The target was a transglycosylase SLT domain-containing protein from the Parcubacteria group.

Target sequence: MHTIVVTGLLSAMTLFNAQMALVFNQEESVDSKYLEPITFETYVRGYFEEYPVLAEIAKCESGFTHYLKNGSVLRGKANSLDIGVMQINERYHNERAKVLGMNIYNFEGNLSYAKYLYEKEGVKPWGASSKCWRASESIIAKK

Starting minibinder sequence: MDKKEIYKLFGSLYDAANDPNFDEKIEKALEIAKKQNKSIRRALLLLKESPEEFINARYNAYKAGIIDDEEELELLKEIAKLLQ

Predicted starting complex, target first:
Amino acid sequence: MHTIVVTGLLSAMTLFNAQMALVFNQEESVDSKYLEPITFETYVRGYFEEYPVLAEIAKCESGFTHYLKNGSVLRGKANSLDIGVMQINERYHNERAKVLGMNIYNFEGNLSYAKYLYEKEGVKPWGASSKCWRASESIIAKK
Amino acid sequence: MDKKEIYKLFGSLYDAANDPNFDEKIEKALEIAKKQNKSIRRALLLLKESPEEFINARYNAYKAGIIDDEEELELLKEIAKLLQ
């Protein structure tokens, strides 16, 4: 009888401490943003936090894909000169990107050149996909 | 290390993993990490096995404050130079 009562009290204290630990872990380690799966989408959206429309463009142009499974860079289906995650046309842009020290065939270089290009020309370089990302831009702007 | 440098570091490691010369260079980097830092060696093994999971896992850990050890980030930065 005394052993059962003591065991019961210890179990209740253990459960209470576990509940407090779970609460602290939730507050300290995670909000709903950190509970979601992290993908290249999350990486690209973080990269373009200053210009969120560029992440919508990436979604529409490539689905956040830069390299194929064989390691080669993505090329556009409609225009094979369009390169990588931001579908930057190599004929129009590769020389300028190289002068700026940005390799459009690399993931990081493709993102950084897209940011430069946006700062210079806005969304005009991606006008052909505007039906896709302009609708998403409107939803984001309503926030 | 600031957010811009972190993006550049992880992006450059992802790019290195997709370079034809990676298999040769990563073995040298793994030996260096084995002698200096087990956590970085495990990260490089993930980079070798799945570059996509590497960039996700390391970026998530950085955002969550789990890998903000400046010594480990500087070692990873030096290793990234070897892989370029």
């Amino acid at each position: 009888m005394h052993t059962i009562v003591v065991t019961g009290l210890l179990s209740a204290m253990t459960l209470f401490n576990a509940q407090m630990a779970l609460v602290f872990n939730q507050e300290e380690s995670v909000d709903s943003k950190y509970l979601e799966p992290i993908t290249f989408e999350t990486y690209v959206r973080g990269y373009f936090e200053e210009y969120p429309v560029l992440a919508e463009i990436a979604k529409c142009e490539s689905g956040f894909t830069h390299y194929l499974k064989n390691g080669s860079v993505l090329r556009g289906k409609a225009n094979s000169l369009d390169i990588g995650v931001m579908q930057i046309n190599e004929r129009y842009h590769n020389e300028r990107a190289k002068v700026l020290g940005m390799n459009i065939y690399n993931f990081e270089g493709n993102l950084s050149y897209a940011k430069y290009l946006y700062e210079k020309e806005g969304v005009k370089p991606w006008g052909a996909s505007s039906k896709c990302w302009r609708a998403s831009e409107s939803i984001i702007a309503k926030k | 290390m600031d957010k811009k440098e972190i993006y550049k570091l992880f992006g450059s490691l992802y790019d290195a993993a997709n370079d034809p010369n990676f298999d040769e260079k990563i073995e040298k980097a793994l030996e260096i990490a084995k002698k200096q830092n087990k956590s970085i060696r495990r990260a490089l093994l993930l980079l070798k096995e799945s570059p996509e999971e590497f960039i996700n896992a390391r970026y998530n850990a950085y955002k969550a404050g789990i890998i903000d050890d400046e010594e480990e980030l500087e070692l990873l930065k030096e290793i990234a130079k070897l892989l370029q």

Nothing was measured in a lab: every structure and every outcome here was a computed prediction.

## Variant 1

The binder substitutions Y7M and D15N were predicted to impair binding, so the starting design remained the current lead. Both sat on helix 1. Y7 had rested against the target's Y43, G46 and Y47, while D15 had hydrogen-bonded to the target's Y67 and the backbone of F107 and E108. The variant could not be placed reliably, perhaps for want of the ring, the negative charge or both.

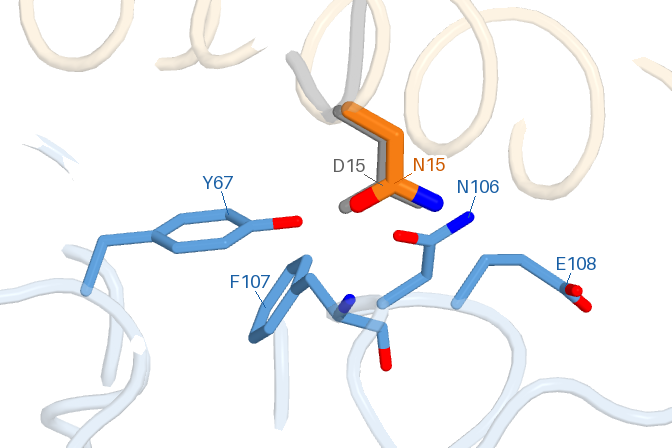
D15N near target Y67, N106, F107 and E108, overlaid on the earlier pose, with the old side chain gray, the new one orange and target residues blue. Only one of the repeated predictions is pictured each time, with dashes for its possible hydrogen bonds; some don't hold up in repeat predictions, and the text doesn't count them.

## Variant 2

With D15E and E52L, predicted affinity decreased, and the docking became uncertain. Glutamate kept the charge at 15 but may have overreached the target's backbone NH groups. On helix 4, the binder's E52 had leaned on target F40, so either change could have mattered.

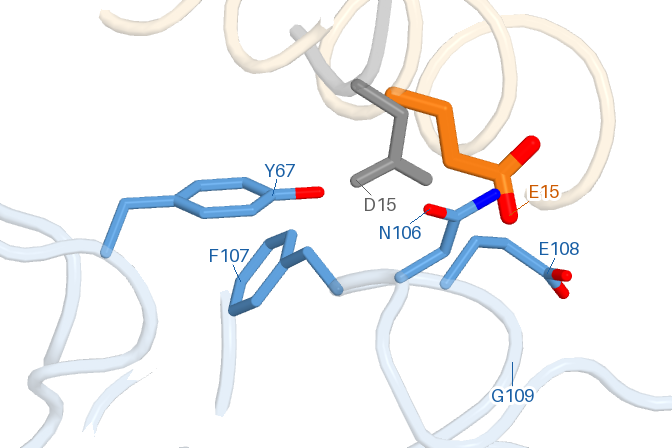
D15E overlaid on the earlier pose, near target Y67, F107 and E108.

## Variant 3

D15S with N60Q gave a predicted loss and no dependable pose. Serine, short and neutral, probably could not reproduce aspartate's hydrogen bonds. N60, on helix 4, had touched the target's I38.

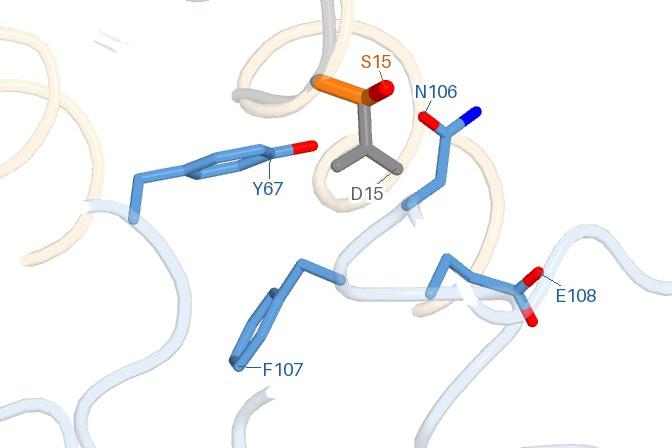
D15S overlaid on the earlier pose, near target Y67, F107 and E108.

## Variant 4

N56Q and N60F, both on helix 4, were expected to reduce affinity. N56 had hydrogen-bonded to the backbone of target I38 and T39, and both asparagines had contacted I38. Larger side chains may have fitted poorly here, though the pose was too uncertain to tell.

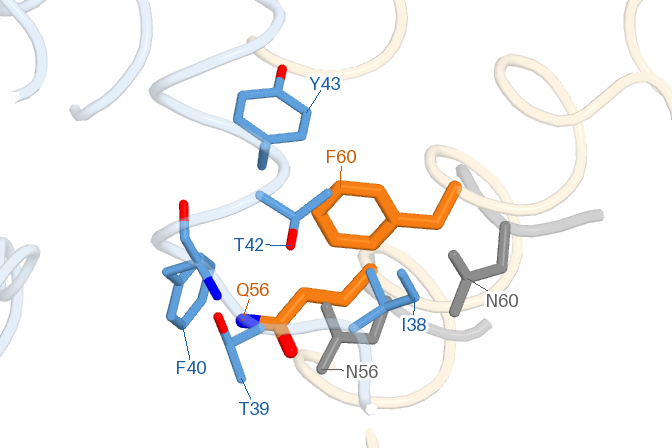
N56Q and N60F overlaid on the earlier pose, near target I38 and T39.

## Variant 5

K8L and F10L brought a large predicted gain, and this variant became the current lead. On helix 1, L8 lay against target E108 as the lysine had, while L10 settled onto target Y43, which the phenylalanine had only grazed. The binder shifted, and its K3 and Y7 gained hydrogen bonds to the backbone of target G46 and Y43, respectively. Leucine, which favors helices, may have seated this one better, but the two effects could not be separated.

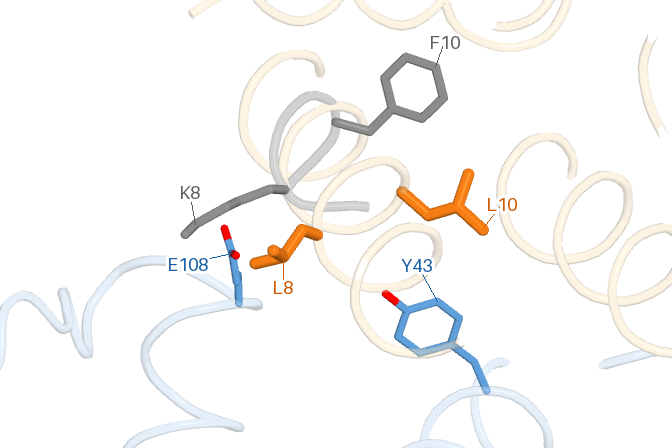
K8L and F10L with target Y43 and E108.

## Variant 6

Next came Y7F and E49G, predicted to bind much worse, with no trustworthy placement. Phenylalanine kept the ring but lacked the hydroxyl that could bond to the target's backbone around G46 and Y47. The binder's own E49 had made no lasting contact, although glycine there might have loosened helix 3.

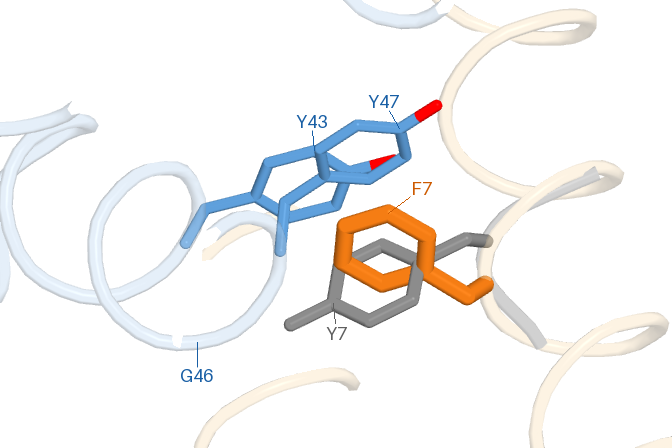
Y7F overlaid on the earlier pose, near target Y43, G46 and Y47.

## Variant 7

Predicted affinity fell sharply with D15R and I66V, and no clear pose emerged. The binder's I66, in a loop, had merely brushed target K33. That made the long, positive arginine the likelier cause, since backbone NH groups favor a hydrogen-bond acceptor.

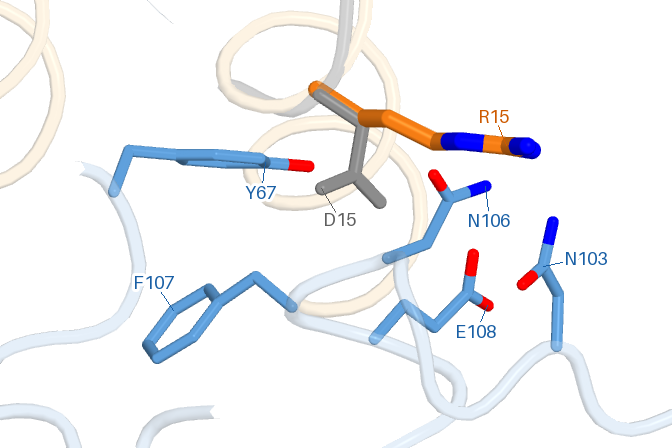
D15R overlaid on the earlier pose, near target Y67, F107 and E108.

## Variant 8

S12Q with I55L was predicted to impair binding severely. S12, on helix 1, had no persistent partner, whereas I55, on helix 4, had nestled against target F40 and Y43. Leucine preserved that hydrophobic character, and without a reliable pose the contacts did not explain the loss.

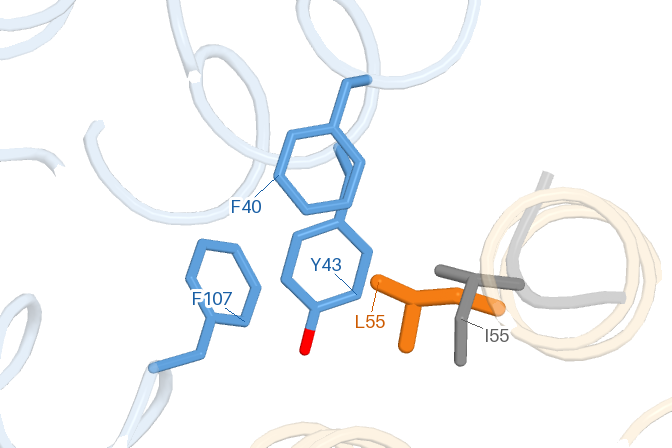
I55L with target F40, Y43 and F107.

## Variant 9

L8K and N60Q produced a large predicted loss and left the docking unresolved. Restoring lysine beside target E108 might have looked like a good charge pairing, yet this result was consistent with leucine suiting that spot better. The change at 60, beside target I38, prevented a firm conclusion.

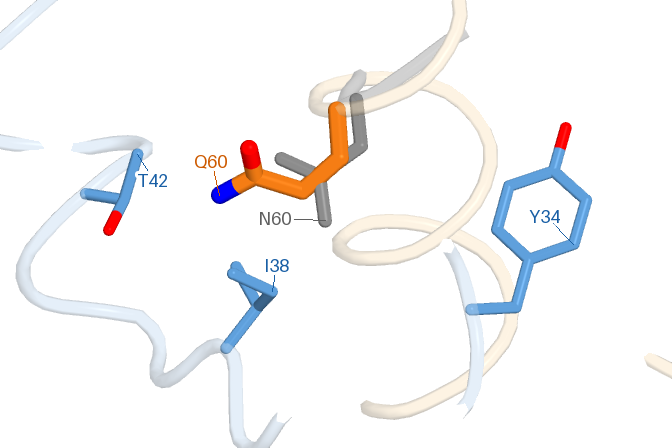
N60Q overlaid on the earlier pose, near target Y34, I38 and T42.

## Variant 10

D15V and E49I were expected to reduce affinity greatly, and the binder found no convincing position. Valine's side chain could form none of aspartate's hydrogen bonds to target Y67, F107 and E108. That seemed the likelier cause, as binder position 49 had no regular contact.

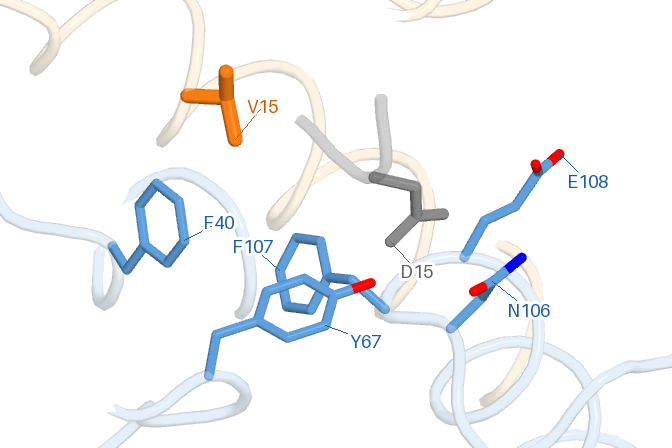
D15V overlaid on the earlier pose, near target Y67, F107 and E108.

## Variant 11

The variant carrying I55R and N60Q was predicted to bind far worse. Its pose was uncertain, but arginine would have brought a charge against the rings of target F40 and Y43, plausibly a poor exchange for isoleucine. The part played by Q60 was unknown.

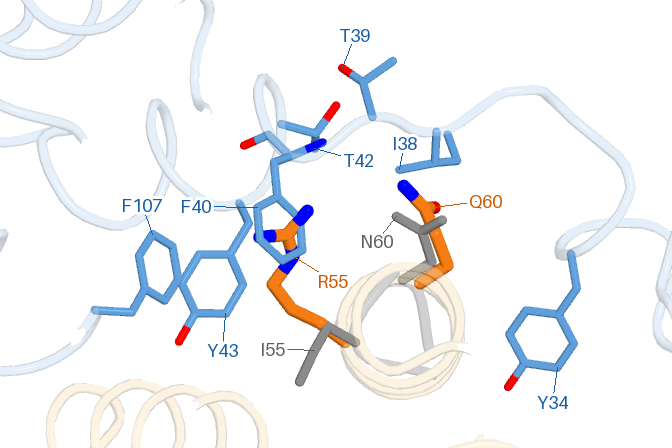
I55R and N60Q overlaid on the earlier pose, near target I38, F40 and Y43.

## Variant 12

For L46R and E53L, on binder helices 3 and 4, predicted affinity decreased steeply. Neither original residue had consistently touched the target, and the variant had no reliable placement, so the contacts offered no explanation.

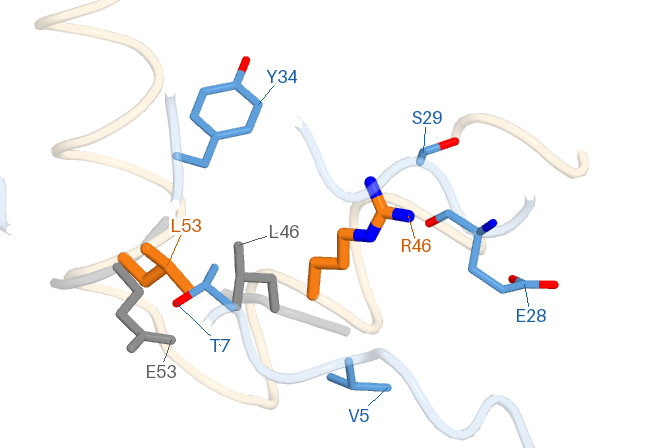
L46R and E53L overlaid on the earlier pose, with target V5, T7, E28, S29 and Y34.

## Variant 13

S12A with L46Y gave a large predicted loss, without a credible pose. Again, neither binder position had held a stable contact. An indirect effect on the packing of the binder's own helices was possible.

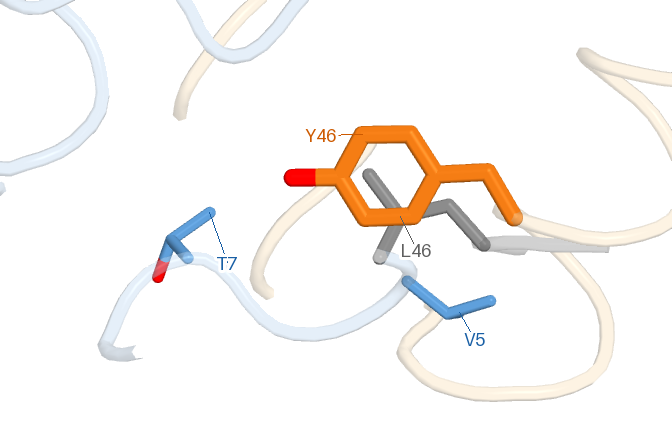
L46Y overlaid on the earlier pose, with target V5 and T7.

## Variant 14

N18F and I55L were predicted to improve binding, making this the current lead. On helix 1, F18 kept the asparagine's contact with target Y67 and also reached G71. L55 retained target F40 and Y43 and added F107. Broader hydrophobic coverage may have outweighed the costs of a shifted pose, which broke the hydrogen bonds gained in variant 5 and brought binder K4 near the like-charged target K115.

Notice that I55L had also appeared in variant 8. Its effect apparently depended on its companion, which cast suspicion on S12Q there.

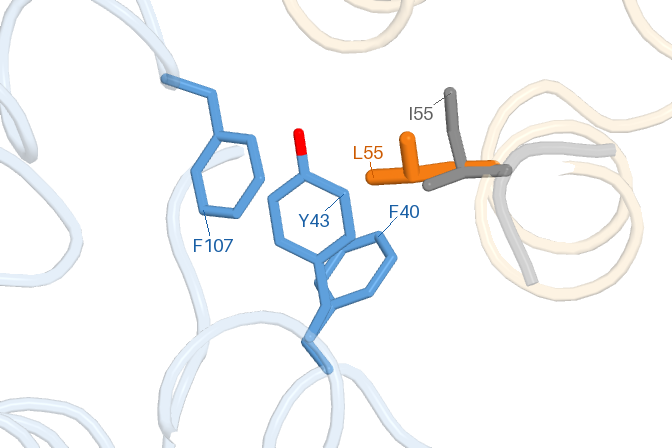
I55L with target F40, Y43 and F107.

## Variant 15

L10M and R58K were expected to reduce affinity substantially. In the current lead, L10 only skimmed target Y43, and methionine did likewise. Neither residue at 58, on helix 4, engaged the target steadily. The pose moved and binder K4 left target K115, but these contacts did not account for the drop.

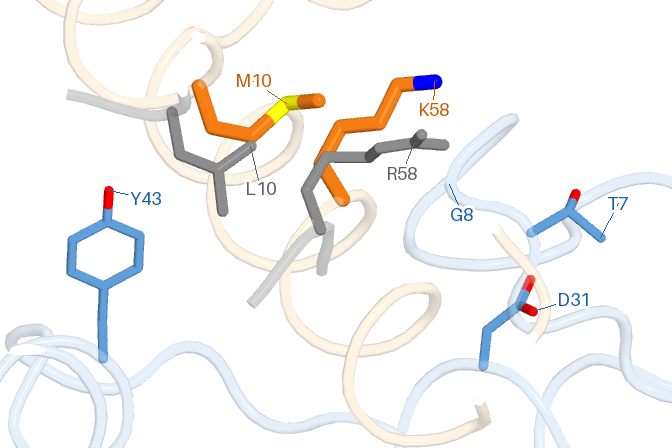
L10M and R58K with target T7, G8, D31 and Y43.

## Variant 16

With L8V and D15E, the binder was predicted to bind much worse and lost its defined pose. Valine, shorter and less comfortable in a helix, may have covered target E108 poorly. Glutamate at 15 had now featured in two predicted losses, suggesting that length mattered as well as charge.

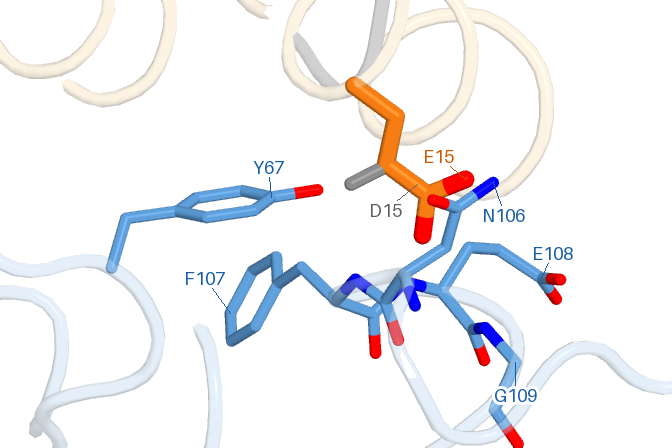
D15E overlaid on the earlier pose, near target Y67, F107 and E108.

## Variant 17

N56S and N60Q were expected to enhance affinity, and the pair was kept. In the current lead, N56 had hydrogen-bonded to the backbone of target I38 and touched F40. In the shifted pose, S56 only grazed target Y34 and T39, and Q60 gave up the I38 contact.

Lost contacts hardly explained a gain, though a smaller residue at 56 may have let helix 4 settle differently. N60Q had accompanied three predicted losses, so it too had to be read in context.

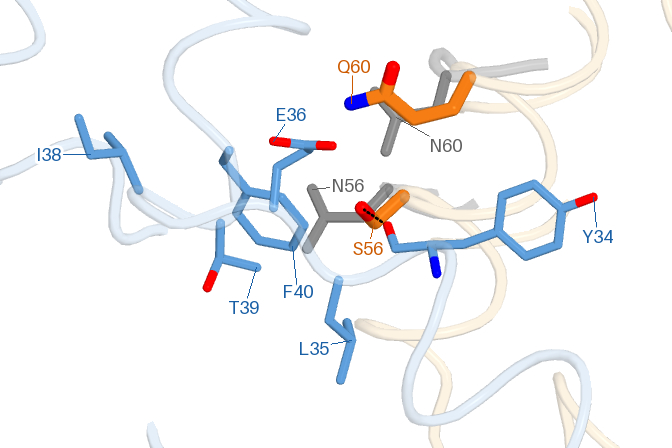
N56S and N60Q with target Y34, I38, T39 and F40.

## What the predictions favored

Variant 17 was the best overall, carrying K8L, F10L, N18F, I55L, N56S and N60Q. It had a confidently modelled interface and was predicted to bind far better than the starting design.

Final sequence: MDKKEIYLLLGSLYDAAFDPNFDEKIEKALEIAKKQNKSIRRALLLLKESPEEFLSARYQAYKAGIIDDEEELELLKEIAKLLQ

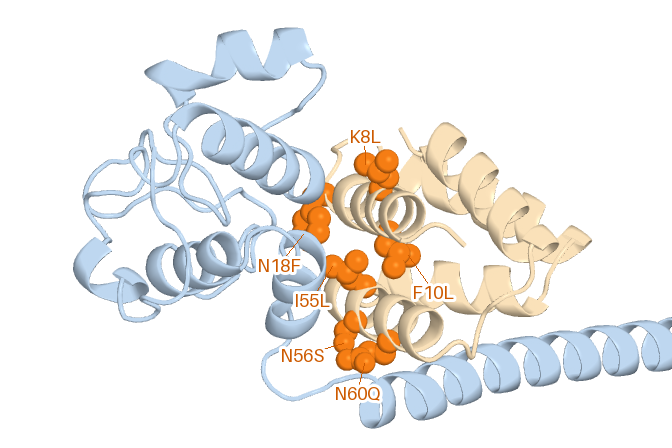
The final complex, with the target pale blue, the binder pale orange and the side chains changed from the start as orange spheres.

Because substitutions always came in pairs, each single-position lesson remained an inference. On helix 1, the predictions favored a short, acidic D15 bonding to target Y67 and the backbone of F107 and E108, and a tyrosine at 7, with its ring and hydroxyl, along target Y43, G46 and Y47. Binder K3 kept a salt bridge with target E49.

Elsewhere, they favored hydrophobic cover for the target's aromatic residues: Y14 on F40, Y67 and F107, F18 on Y67 and G71, L55 on F40, Y43 and F107, and Y59 on T42 and Y43. Leucines at 8 and 10 and a small residue at 56 also featured, while binder E53 sat near target D31, a possible repulsion.

The predictions argued against replacing D15 or Y7, putting a charge at 55, or enlarging both 56 and 60. They also counseled care at binder positions 12 and 46, where changes accompanied large predicted losses despite the lack of any steady target contact.